Scientist: The target is a Rieske 2Fe-2S domain-containing protein from a Candidatus Uhrbacteria bacterium, or possibly one domain of it, and the binder is an 84-residue minibinder.

The target sequence is: MEERKVFVGKTTEIPAGGMKKFKLGFRSALVVAVGTRFKAYYDFCTHQGGALKIKDGQFECLRHFSTFDLETGARRAGQAPEGSSLTEIPLVCEGEDIFVMWTPPE

The starting binder is: NDYEIRAMFSPPSIDVIINAMDRFLFRNGGVITDDNFEALVDDAVRAYRALLRRDPELAKSPPSRAQIRALVLIIVRDWREAQQ

This is the structural model for those sequences.
Amino acid sequence: MEERKVFVGKTTEIPAGGMKKFKLGFRSALVVAVGTRFKAYYDFCTHQGGALKIKDGQFECLRHFSTFDLETGARRAGQAPEGSSLTEIPLVCEGEDIFVMWTPPE
Amino acid sequence: NDYEIRAMFSPPSIDVIINAMDRFLFRNGGVITDDNFEALVDDAVRAYRALLRRDPELAKSPPSRAQIRALVLIIVRDWREAQQ
Repeated sequence: MEERKVFVGKTTEIPAGGMKKFKLGFRSALVVAVGTRFKAYYDFCTHQGGALKIKDGQFECLRHFSTFDLETGARRAGQAPEGSSLTEIPLVCEGEDIFVMWTPPE
Repeated sequence: NDYEIRAMFSPPSIDVIINAMDRFLFRNGGVITDDNFEALVDDAVRAYRALLRRDPELAKSPPSRAQIRALVLIIVRDWREAQQ
């Protein structure tokens, strides 16, 4: 399967420290503004797959409140396994357009 | 309710179902309609049954087609709402 470029939104839609949620296929995903850059992750906590919100500059899972770093996706605290990380999605900005790179599953 | 339906499935089960749904979505040009929905469910069921053959623990209490269909419906509905 060839990798595809998928439009997510405009950089101007996402304030610093904020995020935008989107679907990549049927999976939930998010893009977050970290400083002047953008990062994308699947919206899927490493404990039991709960969705994430931003609280106090970190991701926090809505189910059991594990926390993760915005820039790296690394688990910081909570019931999520030590050493686990959110799954990052490759992202490319072209001007104000945010895209993610996606390969549909075989 | 949606929580109870999702709770019937282990993370590996949800993963194989969603992968099958993504393959279907790509194959069908990004379009899910009333006309192709049952075929989508059939693909999800097929993927799930393949998982059961690899995982005897899951095979002890397998969800029915109707339960898999309920999960697929929730996922499709969430996907449609996210596009509005």

Where do they meet?

Colleague: The site is a patch of strands and loops that includes the target's K23 to R27, its N-terminal residues, and W102 to E106 at its C-terminus. The binder faces it mainly with helices 2 and 4. All the structures here are computer models, and every binding effect is predicted from them, not measured.

Scientist: Each step changes the binder and is compared with the incumbent, the best design so far. If a D22H variant were built, would it beat the starting design?

Colleague: Probably not; it is predicted to fall far short. D22, in helix 2, lies against the target's G25, W102 and P105 and hydrogen-bonds to the backbone of target F26. Histidine keeps all that and adds contact with target F26 and R27, but the binder's L25, V76 and W79 lose contacts. The ring may be too bulky to let its neighbours settle.

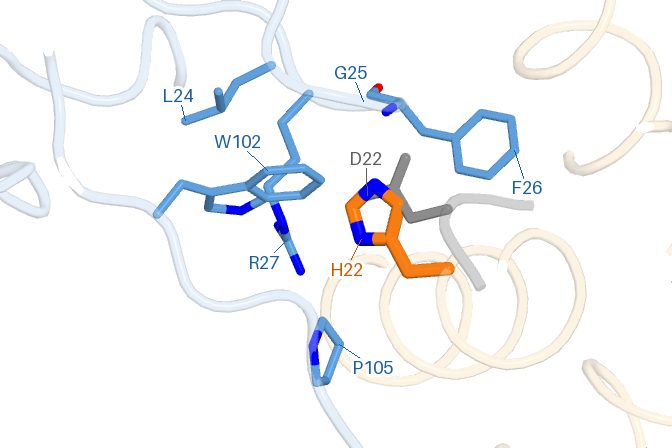
D22H is shown by target L24, G25, F26, R27, W102 and P105, with the old side chain gray, the new one orange and target residues blue. Throughout, dashed lines are the polar contacts of just the one model drawn; the description keeps to bonds found in a majority of the models.

Scientist: Summarise what D15Q with L25F does to binding.

Colleague: Predicted binding is reduced. In helix 2, D15's salt bridge to target R27 gives way to a glutamine that hydrogen-bonds to it and touches target F44. F25 meets target G25 and F26 as leucine does, while the binder's D22 and R23 slip off target P105. The larger ring might shift the helix, but either change could be responsible.

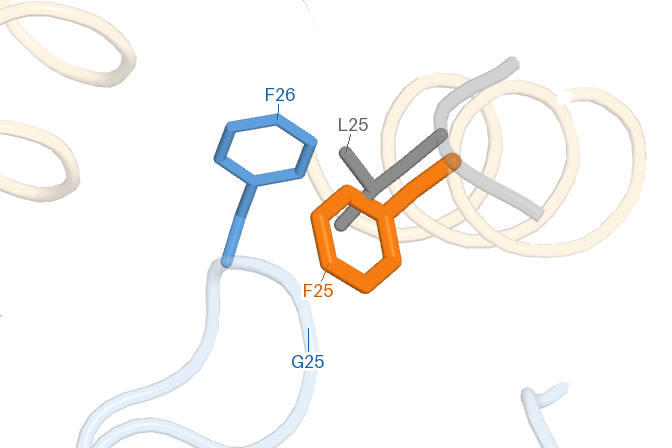
L25F is shown with target G25 and F26.

Scientist: Does D15E with F26M help or hurt?

Colleague: Neither, in the prediction, so the incumbent stays. Glutamate preserves the salt bridge to target R27, though the backbone hydrogen bond goes. The binder's own F26, also in helix 2, rests on target M1, R4 and P104, and methionine still reaches M1 and P104. Keeping the charge at one position and a hydrophobic side chain at the other seems to suffice.

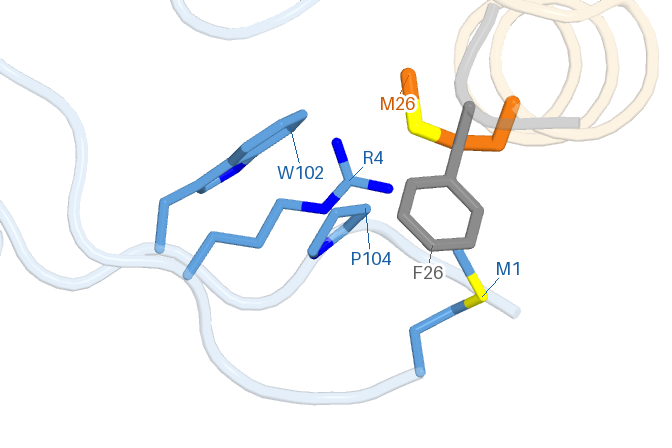
F26M is shown with target M1, R4, W102 and P104.

Scientist: Would you expect M21V with D22F to destabilise the complex?

Colleague: Yes, it is likely destabilised severely. The models cannot place this binder reliably, so there are no new contacts to read. The pair removes a helix 2 methionine that leans on target F26 and puts another ring at position 22, and their effects can't be separated.

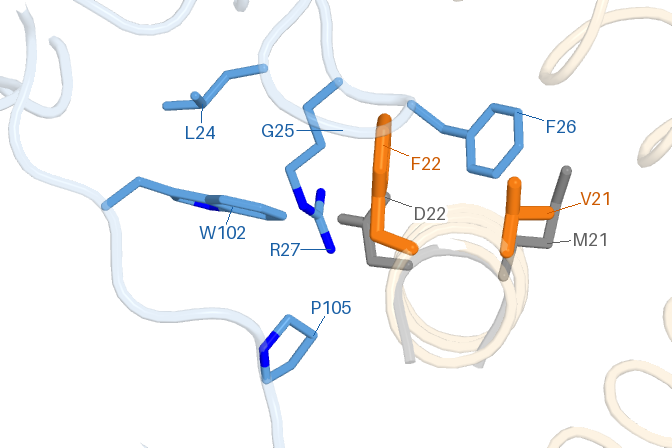
D22F and M21V are laid onto the earlier design's pose, near target L24, G25, F26, R27, W102 and P105.

Scientist: If R23F were the only difference from the incumbent, would binding remain the same?

Colleague: No, it is expected to decrease. The binder's R23, in helix 2, lies along target P105 and E106, whereas phenylalanine touches only E106. A long, flexible, positive side chain plausibly suits that acidic chain end better than a rigid ring.

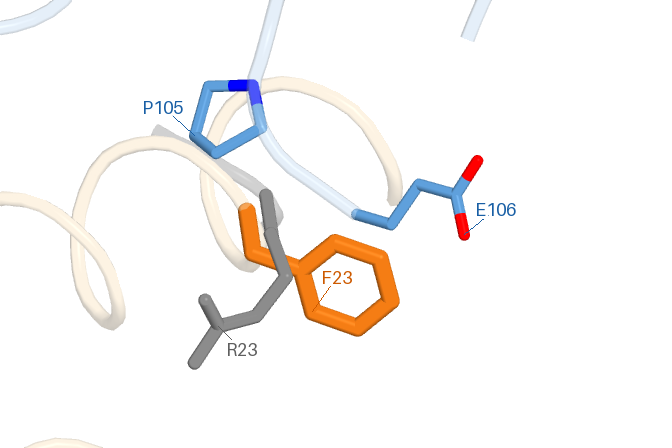
R23F is shown with target P105 and E106.

Scientist: I'd welcome your opinion on whether I18V with M21I pushes affinity up or down.

Colleague: Down, and steeply, by prediction. In the incumbent, I18 of helix 2 rests against target R27, and M21 against target F26. Both replacements stay hydrophobic but have less reach. No dependable bound arrangement emerges, and this step alone can't say which change matters.

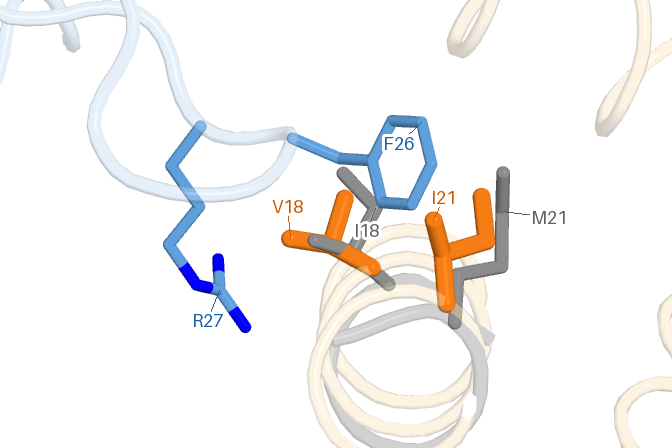
I18V and M21I are laid onto the earlier design's pose, beside target F26 and R27.

Scientist: Is an R23Y variant predicted to bind better than the incumbent?

Colleague: No, it is expected to fall short. Like phenylalanine, tyrosine keeps contact with target E106 and gives up P105, and the binder's D22 again leaves target W102. Adding a hydroxyl apparently doesn't make a ring a good substitute for arginine here.

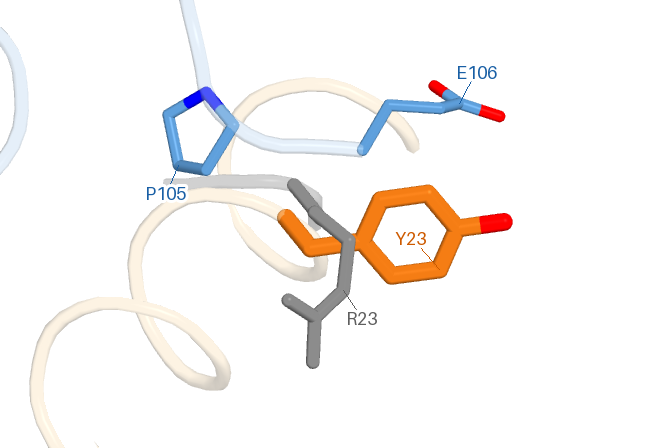
R23Y is shown with target P105 and E106.

Scientist: What is the consequence of N19F for binding?

Colleague: Weaker predicted binding. N19, in helix 2, hydrogen-bonds to target R27 and touches P105. Phenylalanine stays on P105 and reaches target E106, but its side chain cannot accept that hydrogen bond. I infer that partnering the arginine is worth more than the added surface.

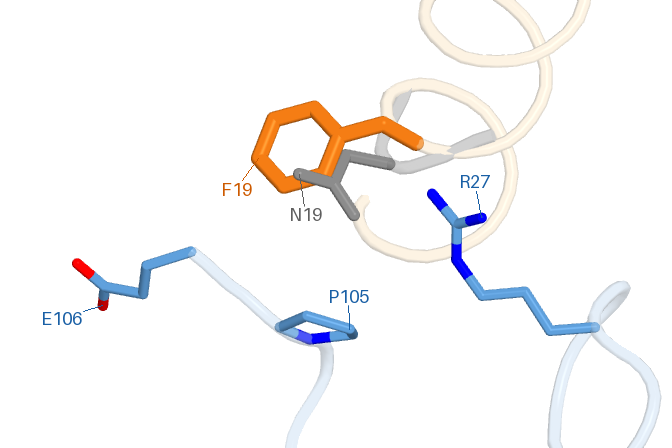
N19F is shown with target R27, P105 and E106.

Scientist: Do D22Y and L25H together help or hurt?

Colleague: They are predicted to hurt badly, leaving the binder's position uncertain. D22 and L25 both sit against target G25, where the lack of a side chain lets a helix come close. Rings could obstruct that approach, and histidine is also a more polar neighbour than leucine for target F26. Neither change is tested alone.

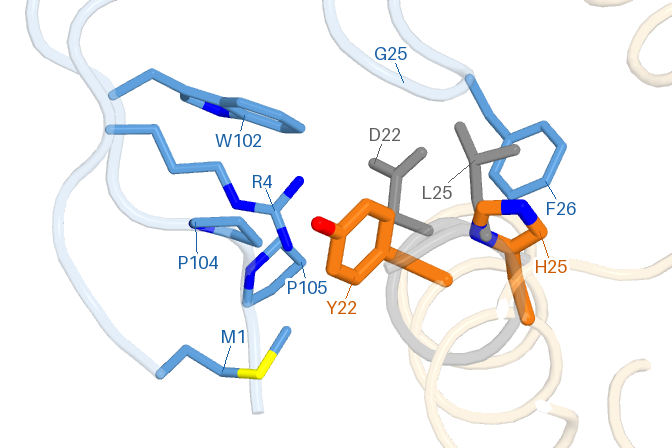
D22Y and L25H are shown with target M1, R4, G25, F26, W102, P104 and P105.

Scientist: Would M21R destabilise the complex?

Colleague: Yes, the predicted loss of stability is large, and no convincing binding mode remains. M21 belongs to a hydrophobic cluster around target F26, along with the binder's L25, I32, I75, V76 and W79. Arginine would bring a charge into that cluster, near the positive target R27, which is probably costly.

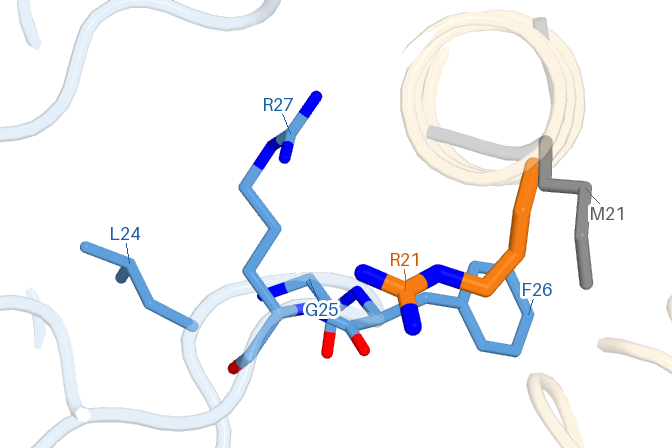
M21R is laid onto the earlier design's pose, near target L24, G25, F26 and R27.

Scientist: With M21I as the only difference, would binding stay the same?

Colleague: No, it is expected to drop sharply, again without a trustworthy placement. This change could therefore account for the result with I18V by itself. Hydrophobicity seems insufficient: isoleucine branches next to the backbone and may not fit against target F26 as flexible, unbranched methionine does.

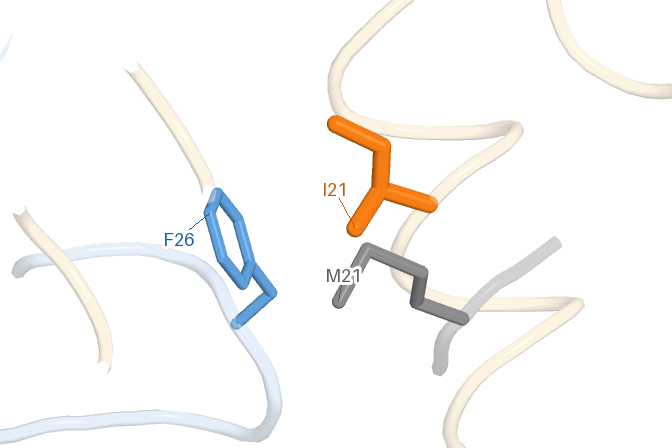
M21I is shown with target F26.

Scientist: Does L25D with I75L move affinity up or down?

Colleague: Far down, the models suggest. Aspartate loses leucine's contact with target G25 and sets a negative charge against target F26. In helix 4, L75 only grazes that same ring, where isoleucine sits firmly. Both changes plausibly weaken the hydrophobic cluster, in unknown shares.

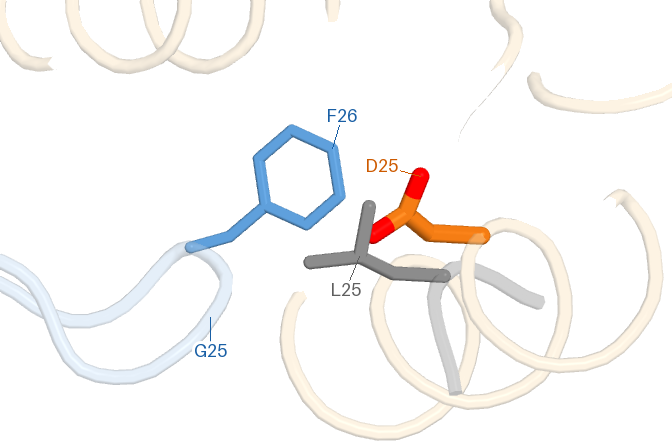
L25D is shown with target G25 and F26.

Scientist: Suppose D15F and I32T were built together. Would that beat the incumbent?

Colleague: Probably not; it is predicted to bind less well. F15 lies against target R27 and F44 but forms neither the salt bridge nor the hydrogen bond of aspartate. In the loop, T32 all but loses isoleucine's contact with target F26. New hydrogen bonds from the binder's F26 and W79 apparently don't compensate, and either change may carry the cost.

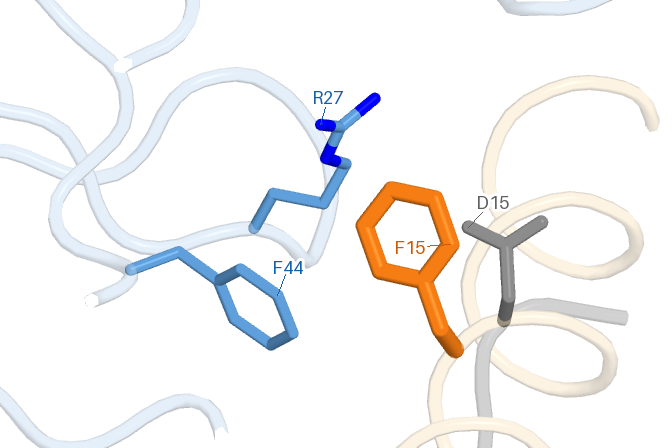
D15F is shown with target R27 and F44.

Scientist: Sum up the effect of N19Q with L25I.

Colleague: Greatly reduced binding, as modelled. Glutamine is longer than asparagine, yet it loses the hydrogen bond and hardly meets target R27 or P105. I25 keeps target F26 but leaves G25, and the binder's V76 comes away from target F26. Shape seems to matter even among similar side chains, though I can't assign the loss to one change.

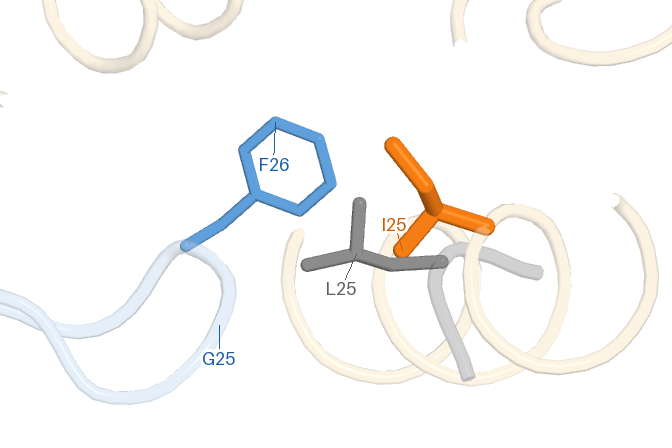
L25I is shown with target G25 and F26.

Scientist: Does A82S help or hurt?

Colleague: It helps, in the prediction, and this variant becomes the incumbent. Position 82, at the end of helix 4, touches target K23 as either residue. A small polar group may suit an exposed lysine, but no new hydrogen bond appears. The binder's D22 gains a salt bridge to target R27, yet that also occurs in weaker variants, so the contacts don't really explain the gain.

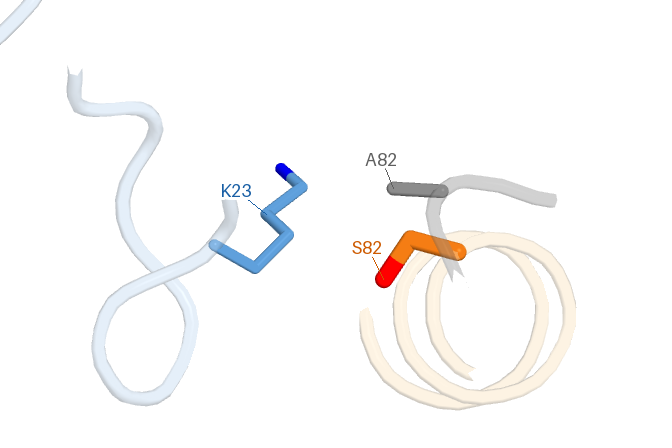
A82S is shown with target K23.

Scientist: Would you expect D15S with D22T to destabilise that complex?

Colleague: No, it is likely stabilised, and both changes carry forward. Both aspartates give up salt bridges to target R27, but S15 hydrogen-bonds to it, keeping the backbone link too. T22 retains the hydrogen bond to the backbone of target F26 and rests on W102 and P105. The binder's P11 now meets target F44 and Q48, and its W79 returns to target K23. Compact polar side chains may let the helix seat better, though the credit belongs to the pair.

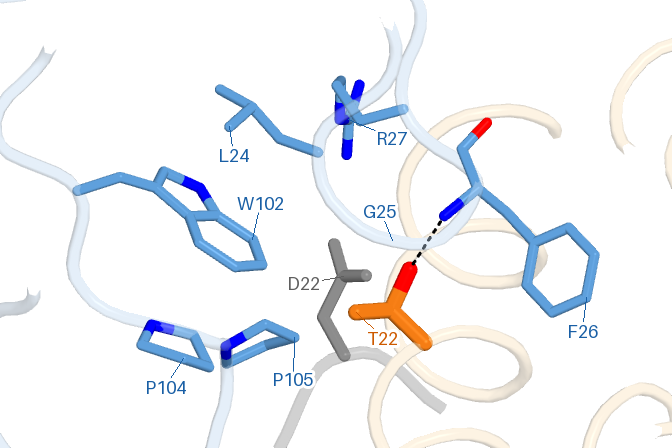
D22T is shown with target L24, G25, F26, R27, W102, P104 and P105.

Scientist: If I14R and N19D were the only differences from this incumbent, would binding remain the same?

Colleague: No, it is predicted to increase, making this the new incumbent. In helix 2, R14 trades isoleucine's contact with target F44 for a hydrogen bond to the backbone of target Q48, although it comes near the like-charged target R63. D19 turns asparagine's hydrogen bond with target R27 into a salt bridge and stays on P105. That supplies a negative partner for R27 with almost no change of shape, but either change could drive the gain.

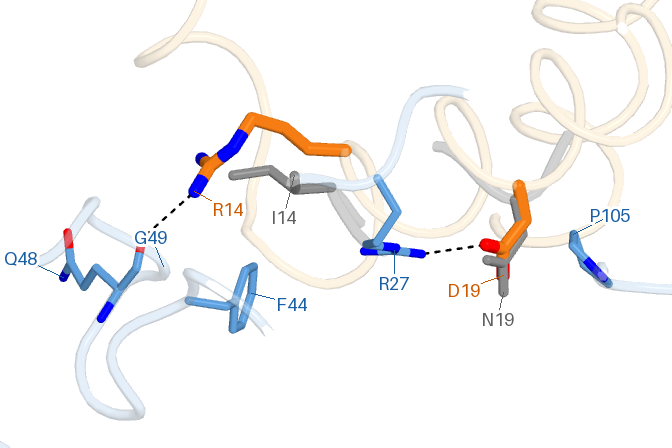
N19D and I14R are shown with target R27, F44, Q48, G49 and P105.

Scientist: In your view, does M21S push affinity up or down?

Colleague: Down, by prediction, so the incumbent stands. Serine still touches target F26, but it is small and polar, and probably covers the ring less well than methionine.

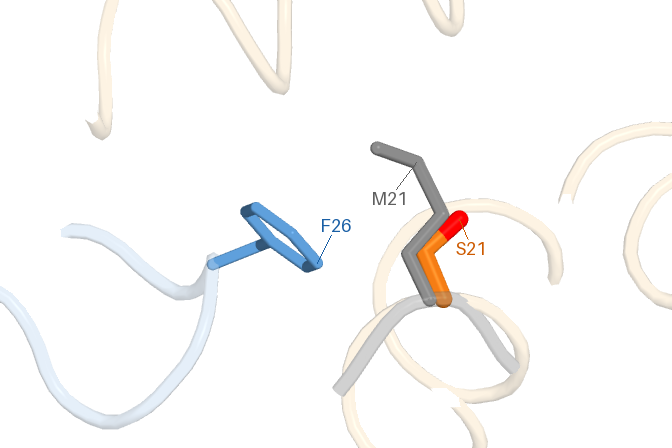
M21S is shown with target F26.

Scientist: Which design comes out best overall?

Colleague: The one carrying I14R, D15S, N19D, D22T and A82S. It is predicted to bind far better than the start, with a confidently modelled interface.

Its sequence is: NDYEIRAMFSPPSRSVIIDAMTRFLFRNGGVITDDNFEALVDDAVRAYRALLRRDPELAKSPPSRAQIRALVLIIVRDWRESQQ

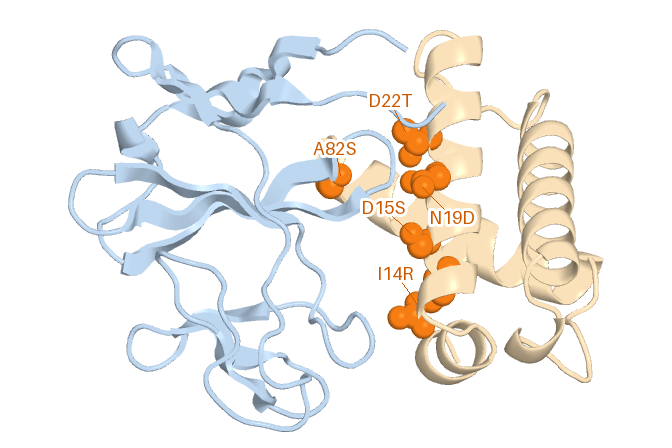
The whole final complex is shown with the target pale blue, the binder pale orange and the side chains that differ from the start as orange spheres.

Scientist: So what does this target want from a binder?

Colleague: The predictions favor a hydrophobic cradle for target F26, built from the binder's I18, M21, L25, I32, I75, V76 and W79. The clearest preference is methionine at 21, where every replacement does worse. Leucine at 25 looks worth keeping too, though it is only ever changed alongside another residue.

Around that cradle, they favor compact polar side chains: serine at 15 and aspartate at 19 for target R27, threonine at 22 against the backbone of target F26, and serine at 82 beside target K23. Arginine suits position 23, along target P105 and E106, and is compatible with 14, near target Q48. The binder's position 26 appears to accept phenylalanine or methionine.

They argue against rings at 19, 22 and 23, against charge or branching near the backbone at 21, and against polar substitutions in the cradle.